# Designing a nanobody against a Clostridium DUF4829 protein

The target is a DUF4829 domain-containing protein from an unclassified Clostridium, possibly just one domain of it: MKKLISILISIFLLGNVIYYKHNINMCKDMNYAVNRFFTEGIFNKYKLYKIDSKNVYFSNGEISFLKISGISYNSPYREVTYRVLVKKDSKGIWKIERVYEDNAFEK

The starting binder is a 122-residue nanobody: QVQLVESGGGLVQPGGSLRLSCAASGFTSPPDLWGWYRQAPGKQRELVARFFGGIVSEYADSVKGRFTISGDNAKNTVYLQMNSLKPEDTAVYYCNAEYRDGGPYDEAYEYWGQGTQVTVSS

Co-folded model of the target and the binder:
Amino acid sequence: MKKLISILISIFLLGNVIYYKHNINMCKDMNYAVNRFFTEGIFNKYKLYKIDSKNVYFSNGEISFLKISGISYNSPYREVTYRVLVKKDSKGIWKIERVYEDNAFEK
Amino acid sequence: QVQLVESGGGLVQPGGSLRLSCAASGFTSPPDLWGWYRQAPGKQRELVARFFGGIVSEYADSVKGRFTISGDNAKNTVYLQMNSLKPEDTAVYYCNAEYRDGGPYDEAYEYWGQGTQVTVSS
Repeated sequence: MKKLISILISIFLLGNVIYYKHNINMCKDMNYAVNRFFTEGIFNKYKLYKIDSKNVYFSNGEISFLKISGISYNSPYREVTYRVLVKKDSKGIWKIERVYEDNAFEK
Repeated sequence: QVQLVESGGGLVQPGGSLRLSCAASGFTSPPDLWGWYRQAPGKQRELVARFFGGIVSEYADSVKGRFTISGDNAKNTVYLQMNSLKPEDTAVYYCNAEYRDGGPYDEAYEYWGQGTQVTVSS
């Protein structure tokens, strides 16, 4: 009984480690990291129902600047466009550095 | 405490050039977003150029190819190089800067300069 419980706990912990590593490794892909940031999270200020367009304006392999559009998941529930600066950390993981909300040049 | 000071305006003939400067003081780090706006007599203020993160520039269609925004982070200064000036470019030009606090709400704080007059007249 105690050995079976210990084995089940070990399998559960290993499963959580594998899941955690998988999620981190997926963010080595810039597109995955950006898509996740804008479509996931309960309290995500920038959440979109889906990304309608994604355009890369600048990229040097360490820093990328993108324009992202979609319908906002939050009020006022309308089409929005964000400009996004993303940076790759020392482990090769892409992270959102800044979101710019100014849409002055949008059509 | 935070101040933006524009300079470099003046009177110029059509086809001429001017370089505007905007120096920021009172910030602890360079602004994340710079902008140049202009307002002609009897018109609404309009956006001319944006400079995102010191990397990417965007321009109003009316000035593309003629105006260039650039920055010097060491001096907390942004520039607007205006070439091939037209009478339609006559306006008061305003510098704008945005600073984000990086906190849990990541609030943006917007600051404006006093403006510098640009007059393009034959």

The nanobody initially sits on target strands that present hydrophobic Phe58, Ile63, Phe65 and Tyr100 alongside positive Arg83 and Arg98, and it also reaches target Asp102 and Phe105. Residues are numbered sequentially along each chain, not by an antibody scheme.

Every structure and binding outcome here is computed, not measured. Each design mutates the baseline, meaning the best binder so far.

## 1. F52Q and E58V

In CDR2, Phe52 lies against target Phe65, Arg83 and Tyr100, while Glu58 forms a salt bridge with Arg83. What happens with glutamine and valine?

Result: Predicted binding is weaker, and no reliable pose emerges. Losing the aromatic ring, the charge pair or both could be responsible.

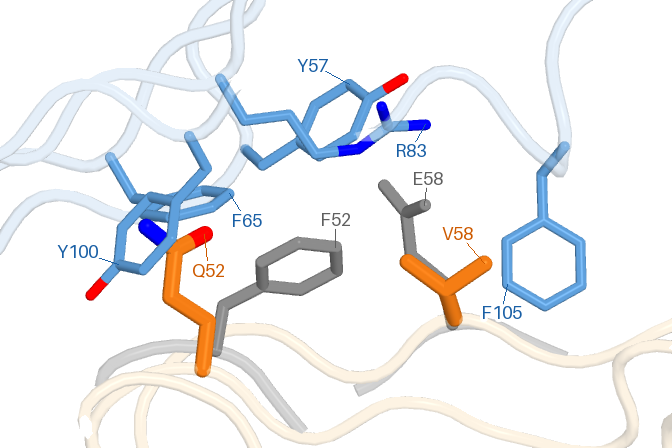
F52Q and E58V overlaid near target Phe65, Arg83 and Tyr100, with old side chains gray, new ones orange and target residues blue. The close-ups each come from a single predicted structure, whose polar contacts are dashed; the discussion ignores those that don't recur across predictions.

## 2. D32E and L33E

In CDR1, Asp32 pairs with target Arg98 and hydrogen-bonds through backbone to Tyr100, which Leu33 rests against. How do two glutamates fare?

Result: The design comes out behind in the prediction, its placement uncertain. Glu32 may reach too far, or charged Glu33 may suit the tyrosine ring poorly.

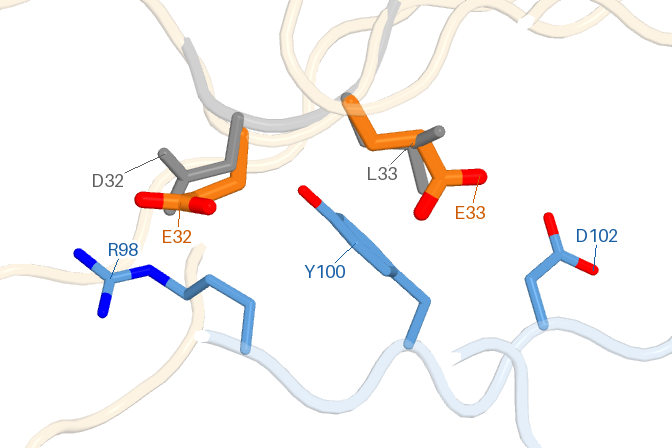
D32E and L33E overlaid near target Arg98 and Tyr100.

## 3. L33F and Y59A

Binder Leu33 contacts target Tyr100, and CDR2's Tyr59 grazes target Phe105. What if the first grows and the second shrinks?

Result: This is a poorer predicted binder. Without a dependable pose, the cause stays open.

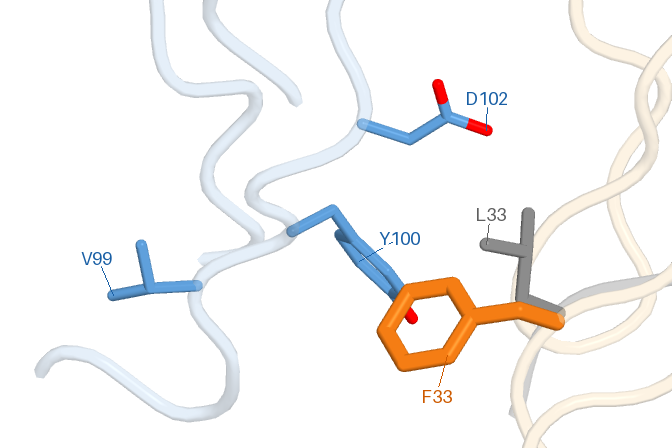
L33F overlaid near target Val99, Tyr100 and Asp102.

## 4. R50V and Y59M

CDR2's Arg50 forms a salt bridge with target Asp102 and, more firmly than Tyr59, touches Phe105. How do valine and methionine compare?

Result: The pair is expected to hurt, and the docking is uncertain. Valine cannot keep the salt bridge, which is one possible cost.

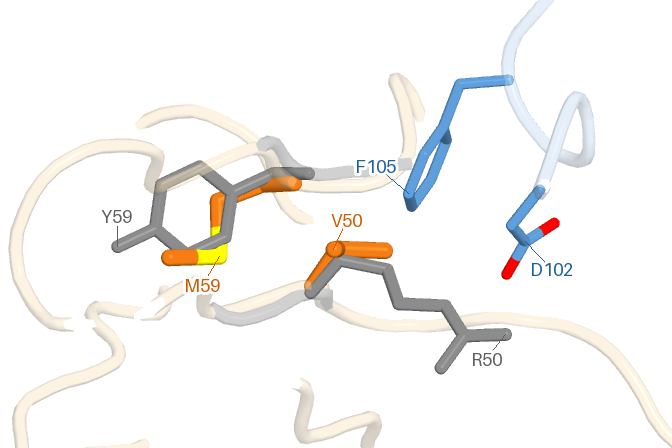
R50V and Y59M overlaid near target Asp102 and Phe105.

## 5. D32K and R100K

Binder Asp32 pairs with target Arg98. CDR3's Arg100 lies against that same arginine and hydrogen-bonds to the target's Val99 backbone. What do two lysines do?

Result: Predicted binding weakens, with no trustworthy pose. Reversing the charge at position 32 plausibly turns attraction into repulsion.

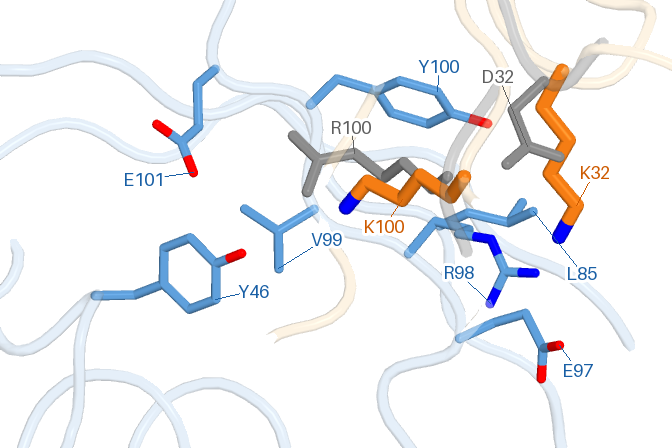
D32K and R100K overlaid near target Glu97, Arg98, Val99 and Tyr100.

## 6. L33F and Y59I

Binder Leu33 meets target Tyr100, and Tyr59 brushes target Phe105. How does phenylalanine at 33 fare with isoleucine at 59?

Result: The design falls behind in the prediction, again without a settled pose. Phe33 may be too bulky, but both designs containing it also lose Tyr59.

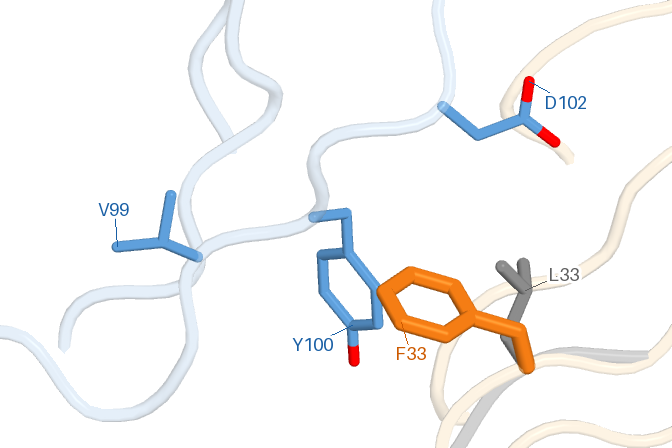
L33F overlaid beside target Tyr100 and Asp102.

## 7. D32M and R50I

Binder Asp32 and Arg50 form salt bridges with target Arg98 and Asp102, respectively. What if both become hydrophobic?

Result: Predicted binding is weaker and the pose unresolved. Neither replacement can pair with a charge, which may explain the loss.

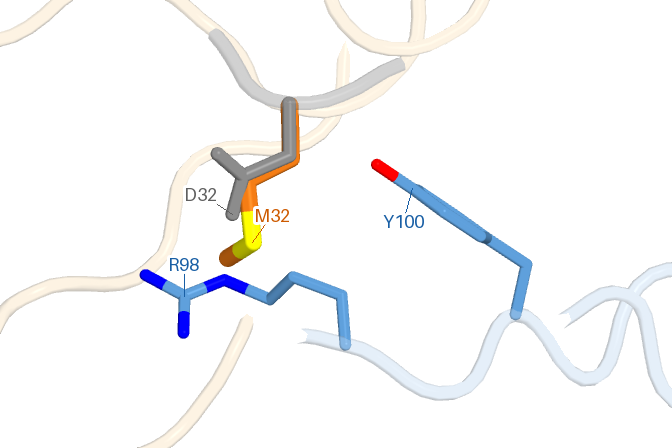
D32M overlaid near target Arg98 and Tyr100.

## 8. Y105F and A108P

Neither Tyr105 nor Ala108, both in CDR3, makes steady contact with the target. What follows from removing a hydroxyl and adding a proline?

Result: This is a better predicted binder and becomes the baseline. Binder Phe105 nestles against target Phe37, Asn44, Lys45 and Tyr46. Binder Pro104 gains contact with Phe37 and Ile96, plus a backbone hydrogen bond to Tyr46, while binder Gly53 loses its bond to Tyr100.

Pro108 has no steady contact. It may stiffen the loop while the less polar ring settles in, but the two effects cannot be separated.

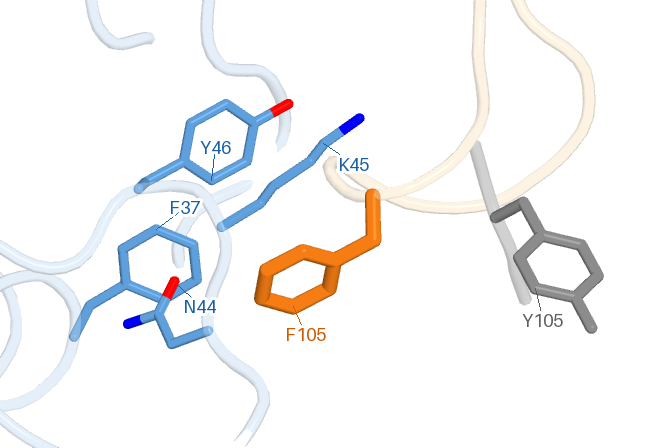
Y105F near target Phe37, Asn44, Lys45 and Tyr46, with the old binder laid onto the new pose.

## 9. R100Y and P104V

Binder Arg100 hydrogen-bonds to target Arg98 and Val99, while Pro104 lies against Phe37, Ile96, Glu97 and Arg98. How do tyrosine and valine perform?

Result: Predicted binding is much weaker, with no reliable pose. Losing proline's rigidity or arginine's hydrogen bonding may unsettle CDR3.

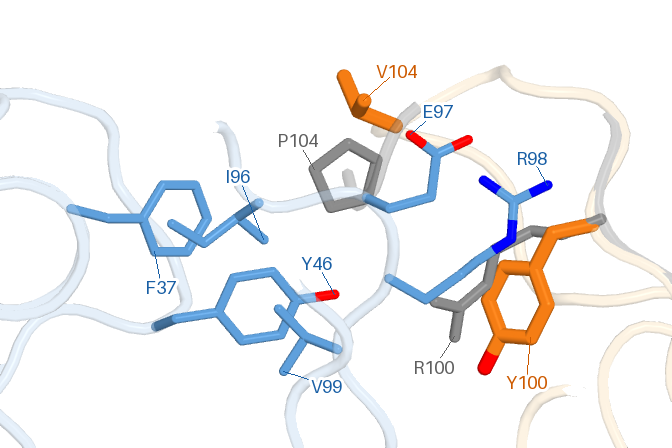
R100Y and P104V overlaid near target Phe37, Tyr46, Ile96 and Arg98.

## 10. D32P and I55V

Binder Asp32 still engages target Arg98 and Tyr100, and CDR2's Ile55 touches target Phe58. What do proline and valine bring?

Result: The design comes out far behind in the prediction, its placement doubtful. Proline lacks both a charge and a backbone NH, making it a likely culprit.

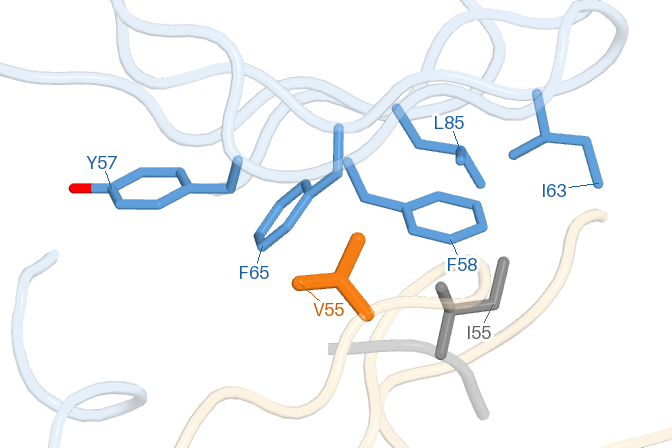
I55V near target Phe58, Ile63, Phe65 and Leu85.

## 11. E98I and E110D

CDR3's Glu98 and Glu110 have no steady target contacts. What if one turns hydrophobic and the other shortens?

Result: This is a far poorer predicted binder, lacking a dependable pose. The baseline's contacts do not explain why.

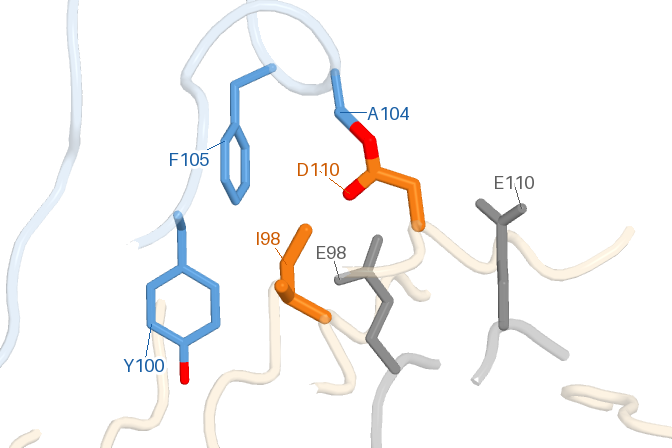
E98I and E110D near target Tyr100, Ala104 and Phe105.

## 12. L33Q and G53R

Binder Leu33 rests on target Tyr100, which CDR2's Gly53 only skims. What is the effect of two long polar side chains?

Result: The pair is expected to hurt. Arg53 touches target Phe65 and Leu85, pairs with Glu97 and hydrogen-bonds to Tyr100, but also approaches positive Arg98. Gln33 hardly reaches Tyr100, and binder Asp32 trades its backbone bond there for another hydrogen bond. Repulsion and lost packing may outweigh the gains.

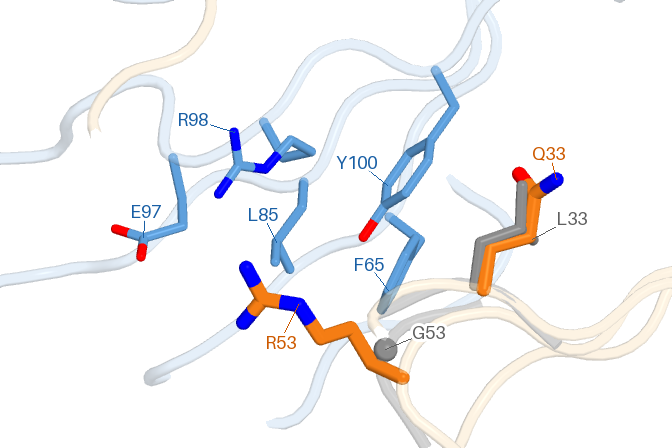
L33Q and G53R near target Phe65, Glu97, Arg98 and Tyr100.

## 13. I55V and G103D

Binder Ile55 contacts target Phe58, and CDR3's Gly103 grazes Glu97 and Arg98. How do valine and aspartate compare?

Result: Predicted binding is weaker. Val55 keeps the Phe58 contact, but Asp103 finds no steady partner. Binder Asp32 loses its backbone bond to Tyr100, and Phe52 leaves Arg83, suggesting a slight shift in the pose.

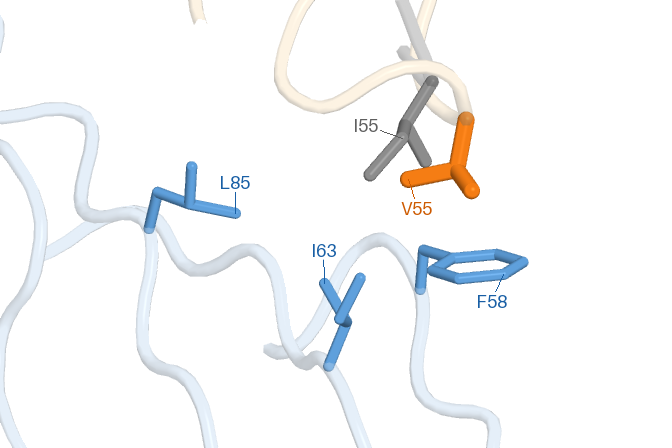
I55V near target Phe58, Ile63 and Leu85.

## 14. V56Y and E98W

CDR2's Val56 sits against target Phe65, while binder Glu98 has no steady partner. What happens with two large aromatics?

Result: The design lands far behind in the prediction, with no settled pose. Both designs replacing Glu98 fare badly, hinting at a role its contacts do not show.

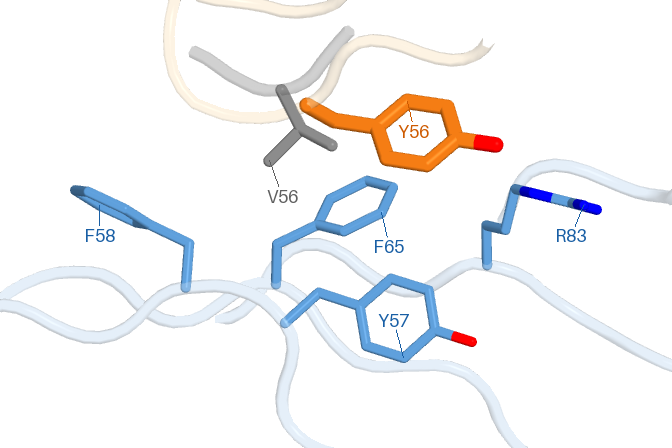
V56Y overlaid near target Tyr57, Phe58, Phe65 and Arg83.

## 15. S57P and R100K

CDR2's Ser57 makes no steady contact, and binder Arg100 bonds to target Arg98 and Val99. How does proline fare alongside lysine?

Result: Predicted binding is stronger, and this becomes the baseline. Lys100 stays against Arg98 despite their like charges but loses the hydrogen bonds, and Pro57 has no steady partner. Contacts do not explain the gain, though proline may stabilize CDR2. R100K's earlier setback may have come from D32K.

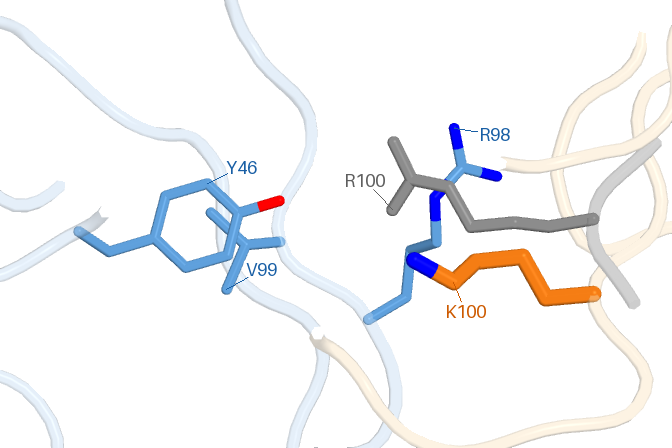
R100K near target Tyr46, Arg98 and Val99.

## 16. V56F and E110D

Binder Val56 touches target Phe65, and Glu110 has no steady partner. What do a larger hydrophobe and a shorter acid do?

Result: The design comes out ahead in the prediction and becomes the baseline. Phe56 spans target Tyr57 and Phe65, and Asp110 forms a salt bridge with Lys107. Binder Tyr37 also reaches Lys107 and Ile55 reaches Leu85, although Arg50 now nears positive Arg83.

Either mutation could help. Since E110D works in this pairing, its earlier loss may reflect E98I or the different baseline.

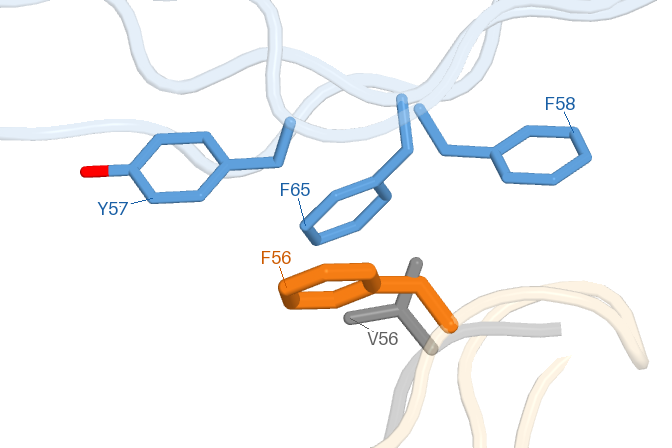
V56F near target Tyr57, Phe58 and Phe65.

## What this target wants

The best design overall carries V56F, S57P, R100K, Y105F, A108P and E110D: QVQLVESGGGLVQPGGSLRLSCAASGFTSPPDLWGWYRQAPGKQRELVARFFGGIFPEYADSVKGRFTISGDNAKNTVYLQMNSLKPEDTAVYYCNAEYKDGGPFDEPYDYWGQGTQVTVSS

It is a far better predicted binder than the start, with a confidently modelled interface.

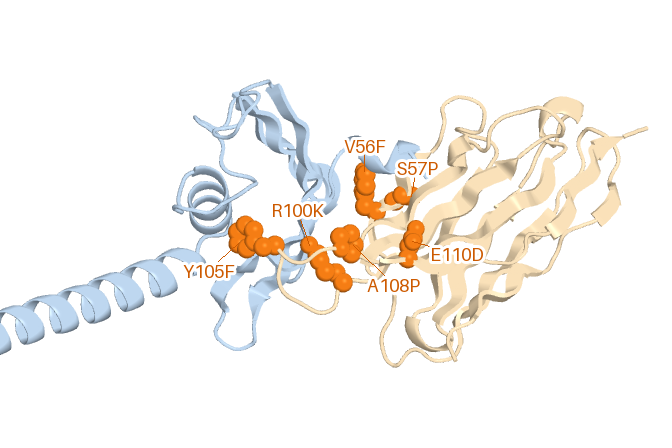
The final complex, with the target pale blue, the binder pale orange and mutated side chains as orange spheres.

The predictions favor hydrophobic side chains on two patches. Binder Leu33, Phe52, Ile55 and Phe56 cover the strand surface formed by target Tyr57, Phe58, Ile63, Phe65, Leu85 and Tyr100. Binder Pro104 and Phe105 occupy the patch around target Phe37, Tyr46 and Ile96.

They also favor acids facing the target's positive residues. In the final model, binder Asp32 pairs with Arg98, Glu58 with Lys67 and Arg83, Glu98 with Arg98 and Lys107, Glu107 with Lys45, and Asp110 with Lys107. Prolines at binder positions 57 and 108 may support the loops.

The predictions argue against replacing binder Asp32, Leu33, Glu98 or Pro104, stripping Phe52 and Glu58, making Arg50 hydrophobic, or swapping glycines 53 and 103 for charged residues. Because every mutation comes with a partner, each preference remains an inference.